# Nanobody design against aminodeoxychorismate lyase

The target was aminodeoxychorismate lyase from the Microgenomates group.

Target sequence: MELELAAKKAGLTQVEIITLASIIERESKGGKDSPIIAGILLKRWREGWPLQADATVQYALANQRNSMGKDWQEVDWWPTKLTKDDLKINSPYNTYQYKGLPPGPICNPGLASIEAIIYPQETDYWFYLSNSQGKIHYAKTAEEHSENIEKYLK

Starting nanobody, numbered sequentially rather than by an antibody scheme: QVQLQESGGGLVQPGGSLRLSCAASGDLSRMDTVGWYRQAPGHQRELVAVKLAGGRTEYTESVKGRFTISRDNARKMVYLQMNSLKPEDTAVYYCNAVQFFGVSTVGDYDDYWGQGTQVTVSS

Folding the sequences together gives this model.
């Protein structure tokens, strides 16, 4: 299988690819953003920097609420309801709290998201955010990222 | 919440060295960046050095090779080792820490600053 061989040469297991692709699936609307976000996540992981992906926190919250009762899954909390306190949830899935990959996939990723992890775009970006319309804004430095937050999210 | 306090500034001869220290009153290990900025009279505050949580460092061009930023999370300290000082390095130096929140739904950050410490390099 061409993807299995490419993944092996890239030094990734199939579980690692699917886990990362599941994050891309939730963080990106696809298109050219998926390979760029993949490049950012892989660099962060490689350099031991937390991934800080909101989707992993949303998954952790859904799991926590589901274990307490079934009505949680019927509430539309995605993606408009994360707070700063939500980002502190104690879960091995929380990539704000723990470095590295979450324990497993957070969804069933599509082929495009899998391909983005296998063939990521080389990039100088280290940060990204999505505005209310779903457009992704990238940054190379912490200062640029702060400017994007002020301009597009505040 | 984090409070920052700088120390180690002073008067130094050209070519000399100083080590600036920044003591934090809270959990520094959760900060995404720690850094140093400086402001000379009549100028805007400028970045000097930043250290990201993953260990990557970034320096303004004029200090590369002369200054080194480091952090010690256990002691809650951030340092700036300043070597080969020049009169142009004369400024008030500020310690800074930033924590980023979210990429899509939260989109915020907490920004912490010290009061500053004066560095003067005589000509």
């Amino acid at each position: 299988m061409e993807l299995e061989l490419a993944a092996k040469k890239a030094g990734l297991t199939q579980v690692e690819i699917i886990t990362l692709a599941s994050i891309i699936e939730r963080e990106s609307k696809g298109g050219k953003d998926s390979p760029i976000i993949a490049g950012i996540l892989l660099k962060r992981w490689r350099e031991g920097w937390p991934l800080q992906a909101d989707a992993t926190v949303q998954y952790a919250l859904a799991n926590q609420r589901n274990s307490m009762g079934k009505d949680w899954q019927e509430v539309d909390w995605w993606p408009t309801k994360l707070t700063k306190d939500d980002l502190k949830i104690n879960s091995p899935y929380n990539t704000y709290q723990y470095k590295g990959l979450p324990p497993g996939p957070i969804c069933n990723p599509g082929l495009a998201s899998i391909e983005a992890i296998i063939y990521p775009q080389e990039t100088d970006y280290w940060f990204y955010l999505s505005n209310s319309q779903g457009k992704i804004h990238y940054a190379k430095t912490a200062e640029e990222h702060s400017e994007n937050i002020e301009k597009y999210l505040k | 919440q984090v409070q920052l306090q700088e120390s180690g500034g002073g008067l130094v001869q050209p070519g000399g060295s100083l080590r600036l220290s920044c003591a934090a009153s809270g959990d520094l290990s959760r900060m995404d960046t720690v850094g140093w900025y400086r402001q000379a009279p009549g100028h805007q505050r400028e970045l000097v050095a930043v250290k990201l949580a993953g260990g990557r460092t970034e320096y303004t061009e004029s200090v590369k090779g002369r200054f080194t930023i480091s952090r010690d999370n256990a002691r809650k300290m951030v340092y700036l080792q300043m070597n080969s000082l020049k009169p142009e390095d004369t400024a008030v130096y500020y310690c800074n820490a930033v924590q980023f929140f979210g990429v899509s739904t939260v989109g915020d950050y907490d920004d912490y600053w010290g009061q500053g410490t004066q560095v003067t390099v005589s000509s």

All structures and binding outcomes here were computed predictions, and none was measured.

## Mutant 1

R56->F + V98->W + V103->F + V106->I scored above the starting design. In CDR3, V98 had lacked a steady partner, whereas W98 lay against target A142, E143 and S146, suggesting that the larger ring reached a helix that valine could not. F56 in CDR2 kept arginine's contact with target W126. F103 only grazed target D54, giving up valine's packing and its backbone hydrogen bonds to target D54 and S130. I106 exchanged a slight touch on target L82 for one on L153.

Elsewhere, binder L52 shifted from target F127 to W126, binder A53 gained target W49, and binder D110 lost its salt bridge to target K84. No edit could be credited alone, and all four were carried forward as the incumbent, the best design so far.

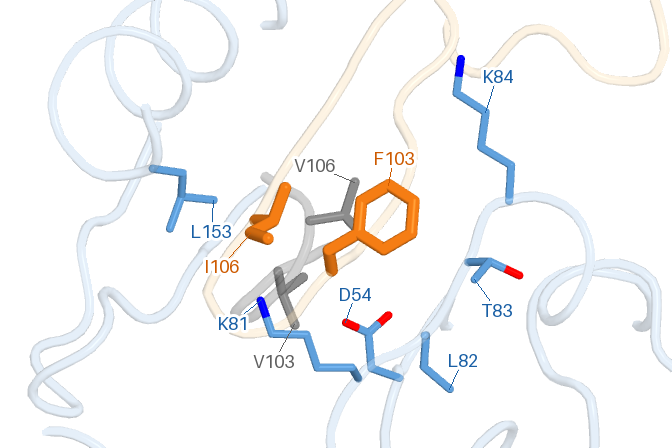
V103->F and V106->I near target D54, L82 and L153, with the old binder laid onto the new pose (old side chains gray, new ones orange, target residues blue). The close-ups each come from a single predicted structure, whose polar contacts are dashed; a bond that most other predictions lack is treated as absent in the text.

## Mutant 2

F101->Y + G107->L was predicted to bind far worse than the incumbent. In CDR3, F101 had rested on target K84, and G107 had skimmed target I149 and L153. The mutant could not be placed reliably, so its contacts were unknown. Leucine may have crowded a spot suited to glycine, or the added hydroxyl may have been hard to accommodate.

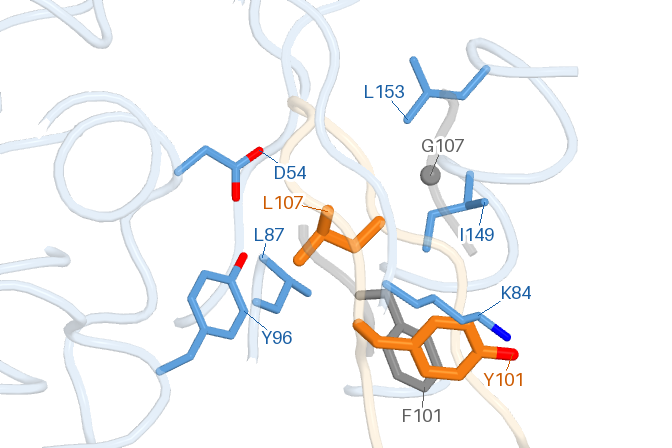
F101->Y and G107->L laid onto the earlier pose, near target K84, L87, I149 and L153.

## Mutant 3

With G54->Q + G55->L + F100->V + Y109->P, the modelled interface deteriorated sharply, and no dependable pose emerged. Binder F100 had packed against target F127, A142, H145, S146 and I149. Binder Y109 had covered S146, I149 and E150 on the same target helix, also hydrogen bonding to E150. Losing both rings plausibly undermined this patch, although replacing the two CDR2 glycines near target E47 could also have contributed.

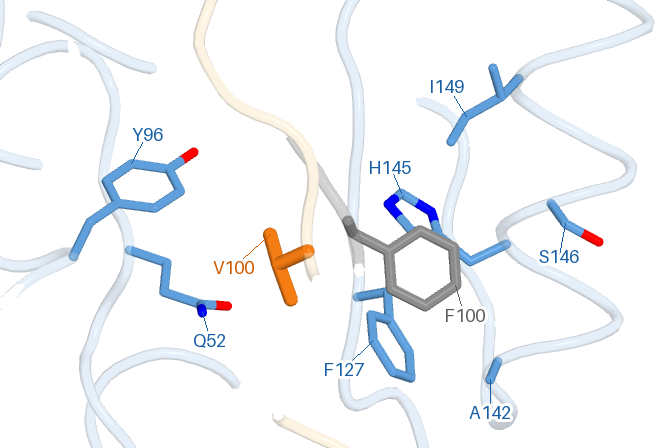
F100->V laid onto the earlier pose, among target F127, A142, H145, S146 and I149.

## Mutant 4

A53->R + F100->G + F103->H + G107->V scored far below the incumbent. Glycine removed the F100 ring from target F127 and the neighboring helix, while arginine put a long, charged side chain where A53 had met target W49. Binder F103 and G107 had made only glancing contacts. The loss of F100 was again a reasonable suspect, but without a trustworthy pose or separate edits the cause stayed open.

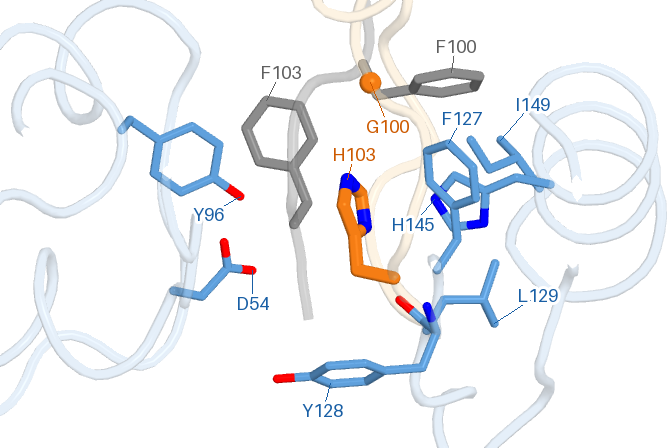
F100->G and F103->H laid onto the earlier pose, near target D54, F127, Y128 and H145.

## Mutant 5

L52->S alone was predicted to be strongly deleterious. The CDR2 leucine had leaned on target W49 and W126, and the serine mutant had no reliable placement. A small polar side chain offers less surface to two tryptophans, so this version of the binder may have depended on that hydrophobic contact.

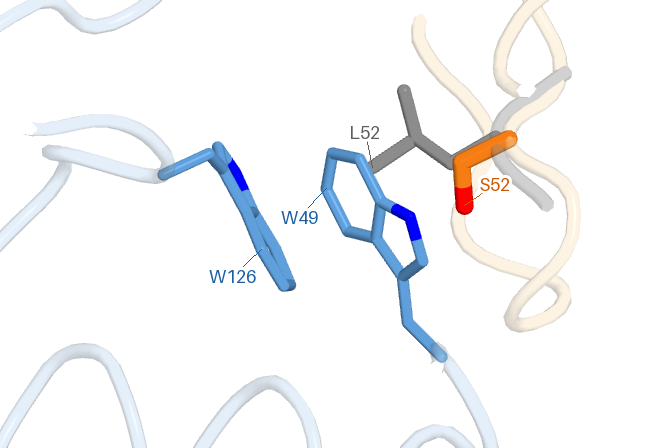
L52->S laid onto the earlier pose, beside target W49 and W126.

## Mutant 6

F103->Y was expected to help, and the mutant became the incumbent. Where F103 had only brushed target D54, Y103 hydrogen bonded to target Q52 and packed against Q52, Y128 and H145. Its backbone also regained the bonds to target D54 and S130 that the starting valine had made. In this background, the hydroxyl may have helped seat the loop by giving the ring a polar partner.

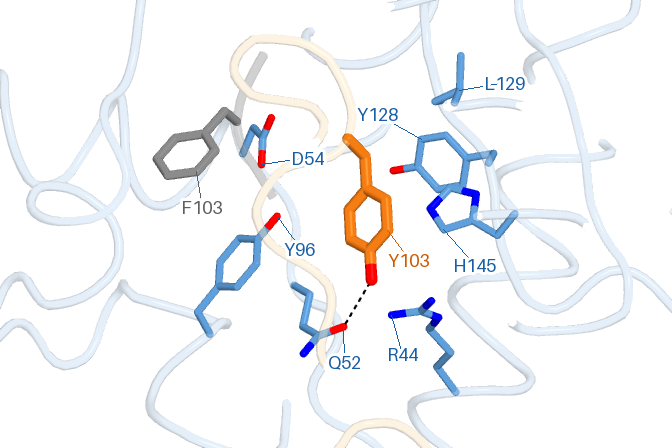
F103->Y near target Q52, D54, Y128 and H145, with the old binder laid onto the new pose.

## Mutant 7

The modelled interface improved with L52->S + G55->D, and both edits passed into the incumbent. S52 kept target W49 but let go of W126. G55 had hardly reached target E47, whereas D55 formed a hydrogen bond with it, backbone to backbone, despite bringing two negative charges close. Binder T33 and F56 gained contact with target W49 as binder A53 lost it.

The serine that had scored so poorly in mutant 5 was now accompanied by D55 and Y103. Either might have made leucine dispensable, perhaps through the rearranged packing around target W49, but their roles were not separated.

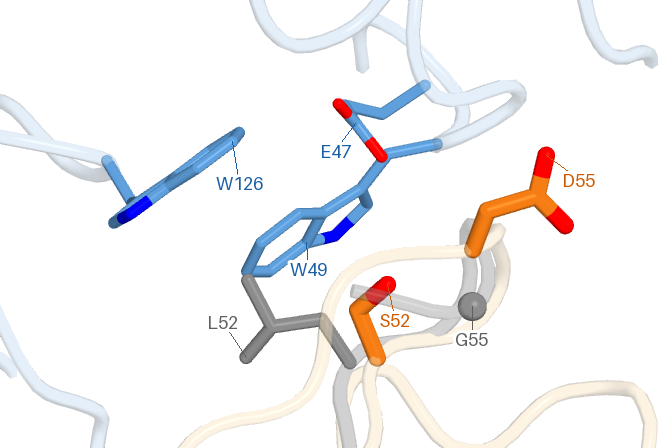
L52->S and G55->D beside target E47, W49 and W126.

## Mutant 8

T33->I + Y103->F was predicted to be neutral, so the incumbent stayed. I33 in CDR1 retained target W49 and added A142. F103 lost the hydrogen bond to target Q52, but packed against Q52, Y128 and H145 and kept the backbone bonds to target D54 and S130. Phenylalanine thus appeared able to occupy the site here without a hydroxyl.

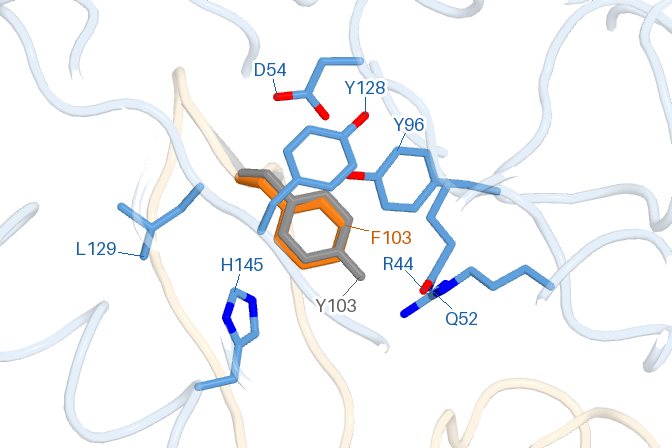
Y103->F among target Q52, D54, Y128 and H145.

## Mutant 9

S52->F + A53->I + G54->Y + F56->I was expected to hurt severely. Binder S52 and F56 had both contacted target W49, with F56 also on W126, while A53 and G54 had lightly touched the target loop around G48 and W49. No credible pose was found. Enlarging three consecutive small residues may have overfilled this space, and isoleucine also removed the aromatic ring that served both tryptophans.

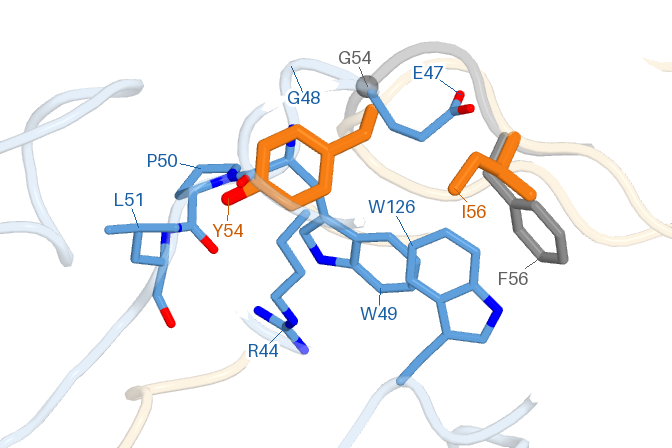
G54->Y and F56->I laid onto the earlier pose, near target E47, G48, W49 and W126.

## Mutant 10

D32->I + Y103->R scored far below the incumbent and gave no reliable pose. Binder D32, in CDR1, and Y103 had each hydrogen bonded to target Q52, so two of its partners changed together. Isoleucine had no side-chain group to make such a bond, and flexible, charged arginine was probably a poor substitute for a ring packed against target H145.

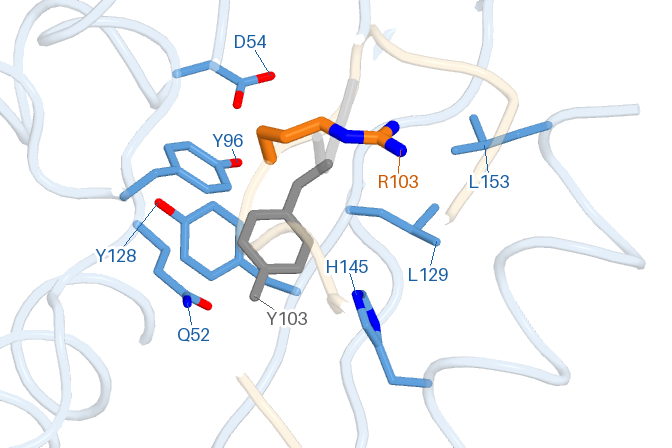
Y103->R near target Q52, D54, Y128 and H145.

## Mutant 11

R30->N + W98->V + Y103->L + T105->V was predicted to bind worse. N30 dropped arginine's hydrogen bond to target Q97, and V98 lost tryptophan's packing on target A142, E143 and S146. L103 lay against target Q52 and Y128 with a backbone bond to Y96, but lacked tyrosine's bonds to Q52, D54 and S130. V105 left target L82 for packing and a backbone bond at D54. The vacated helix contact was a plausible cause, consistent with mutant 1, though it was not isolated.

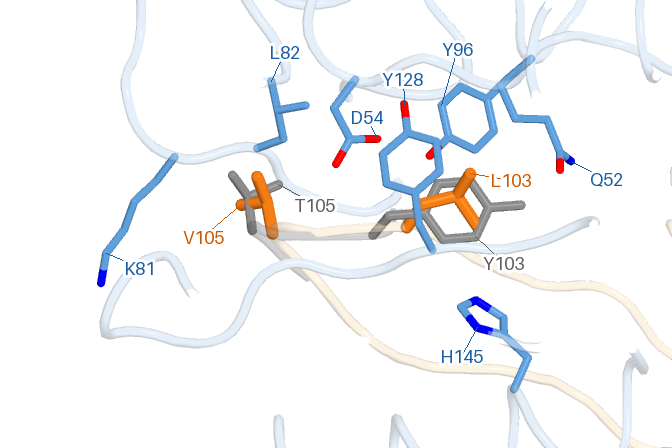
Y103->L and T105->V near target Q52, D54, L82, Y96 and Y128.

## Mutant 12

R30->N + Y103->F scored about level with the incumbent and was not adopted. N30 again lost the bond to target Q97. F103 packed against target Q52, F127 and H145 without any of tyrosine's hydrogen bonds, and binder T105 came away from target L82. Tolerance of these losses suggested that R30->N was not the main problem in mutant 11.

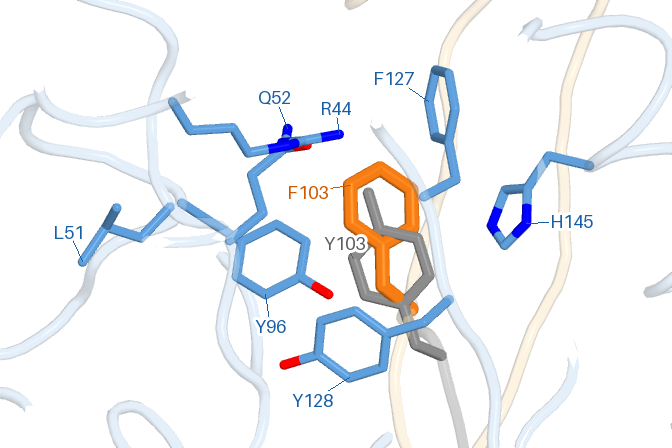
Y103->F beside target Q52, F127, Y128 and H145.

## Mutant 13

S52->W + G54->I + W98->F + G107->Q was predicted to be highly deleterious, leaving the binder without a convincing placement. S52 and G54 had sat by target W49, and G107 had skirted target I149, L153 and K154. Bulk at these small positions may have caused crowding, as suspected in mutants 2 and 9. The smaller ring at binder position 98 may also have covered less of the target helix.

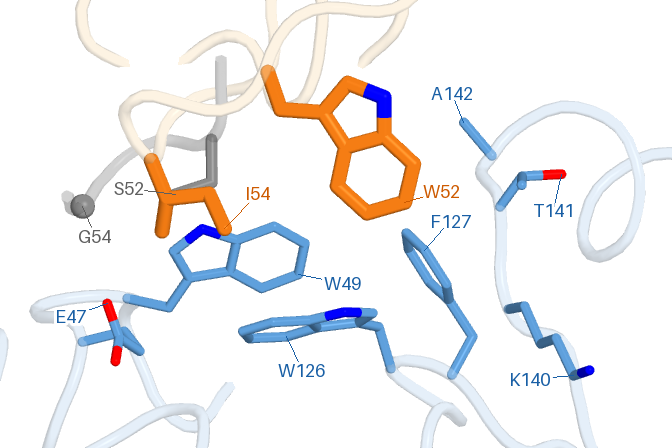
S52->W and G54->I near target E47, W49, W126 and F127.

## Mutant 14

On its own, Y103->F left predicted binding essentially unchanged, and the incumbent kept tyrosine. F103 gave up the packing and hydrogen bonds of Y103, only grazing target D54, Y96 and L153, and binder S104 lost a hydrogen bond to target D54. These contacts did not explain the neutral result. Together with mutants 8 and 12, it suggested that tyrosine's advantage in mutant 6 depended on the earlier CDR2 sequence.

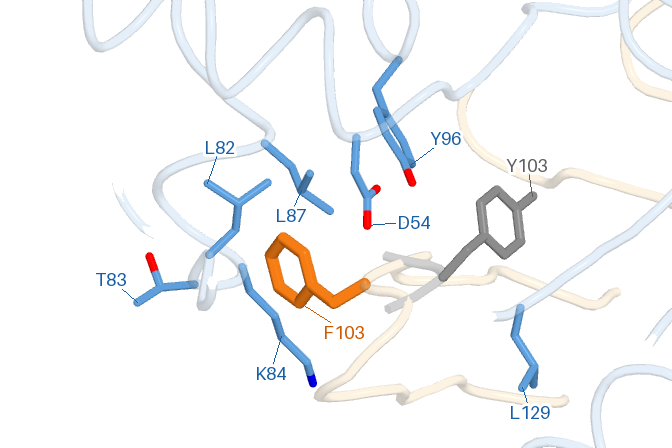
Y103->F with target D54, L82, K84 and Y96.

## Mutant 15

The modelled interface deteriorated with S52->T + T105->G, and the incumbent stood. T52 still met target W49, but binder A53 gained contact with that tryptophan while F56 lost it. G105 gave up threonine's packing on target L82 and only brushed D54. Either a shift in CDR2 or a more flexible CDR3 could have been responsible.

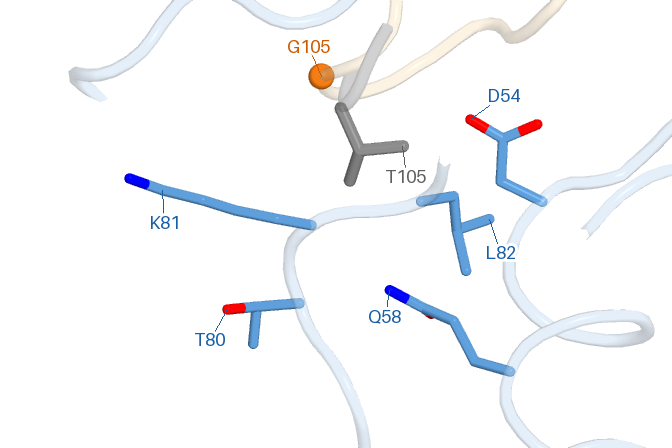
T105->G near target D54, Q58 and L82.

## The final design

The best design was mutant 7, which was predicted to bind far better than the start and had a confidently modelled interface. It carried L52->S + G55->D + R56->F + V98->W + V103->Y + V106->I.

Final sequence: QVQLQESGGGLVQPGGSLRLSCAASGDLSRMDTVGWYRQAPGHQRELVAVKSAGDFTEYTESVKGRFTISRDNARKMVYLQMNSLKPEDTAVYYCNAWQFFGYSTIGDYDDYWGQGTQVTVSS

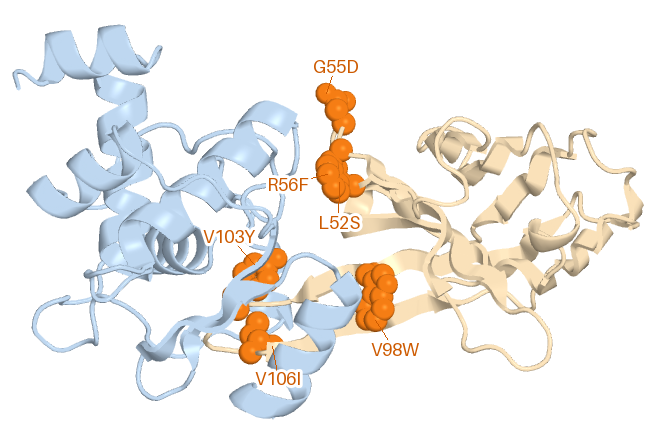
The whole final complex, with the target pale blue, the binder pale orange and side chains that differ from the start as orange spheres.

## What this target wants from a binder

The predictions favored an aromatic CDR3, with W98, F100 and Y109 covering the target helix from A142 to E150, although none was edited alone. Binder position 103 suited tyrosine or, with the final CDR2, phenylalanine; histidine, arginine and leucine appeared there only in poorer combinations. In the final model, binder F101, T105 and I106 covered the target patch of L82, T83, K84 and L87. Polar support came from binder D32 to target Q52, S104 to target D54, framework Y37 to target E143, and D108 to target K84 and K154.

Around target W49 and W126, the predictions favored an aromatic residue at binder position 56 and small residues at 52 to 54, with serine at 52 favored only alongside D55 and Y103. They disfavored combinations that added bulk at binder positions 52 to 54 or G107, stripped the rings from the helix contact, or replaced D32 or T105. Because the same edit could score differently in different backgrounds, these preferences applied most safely as a set.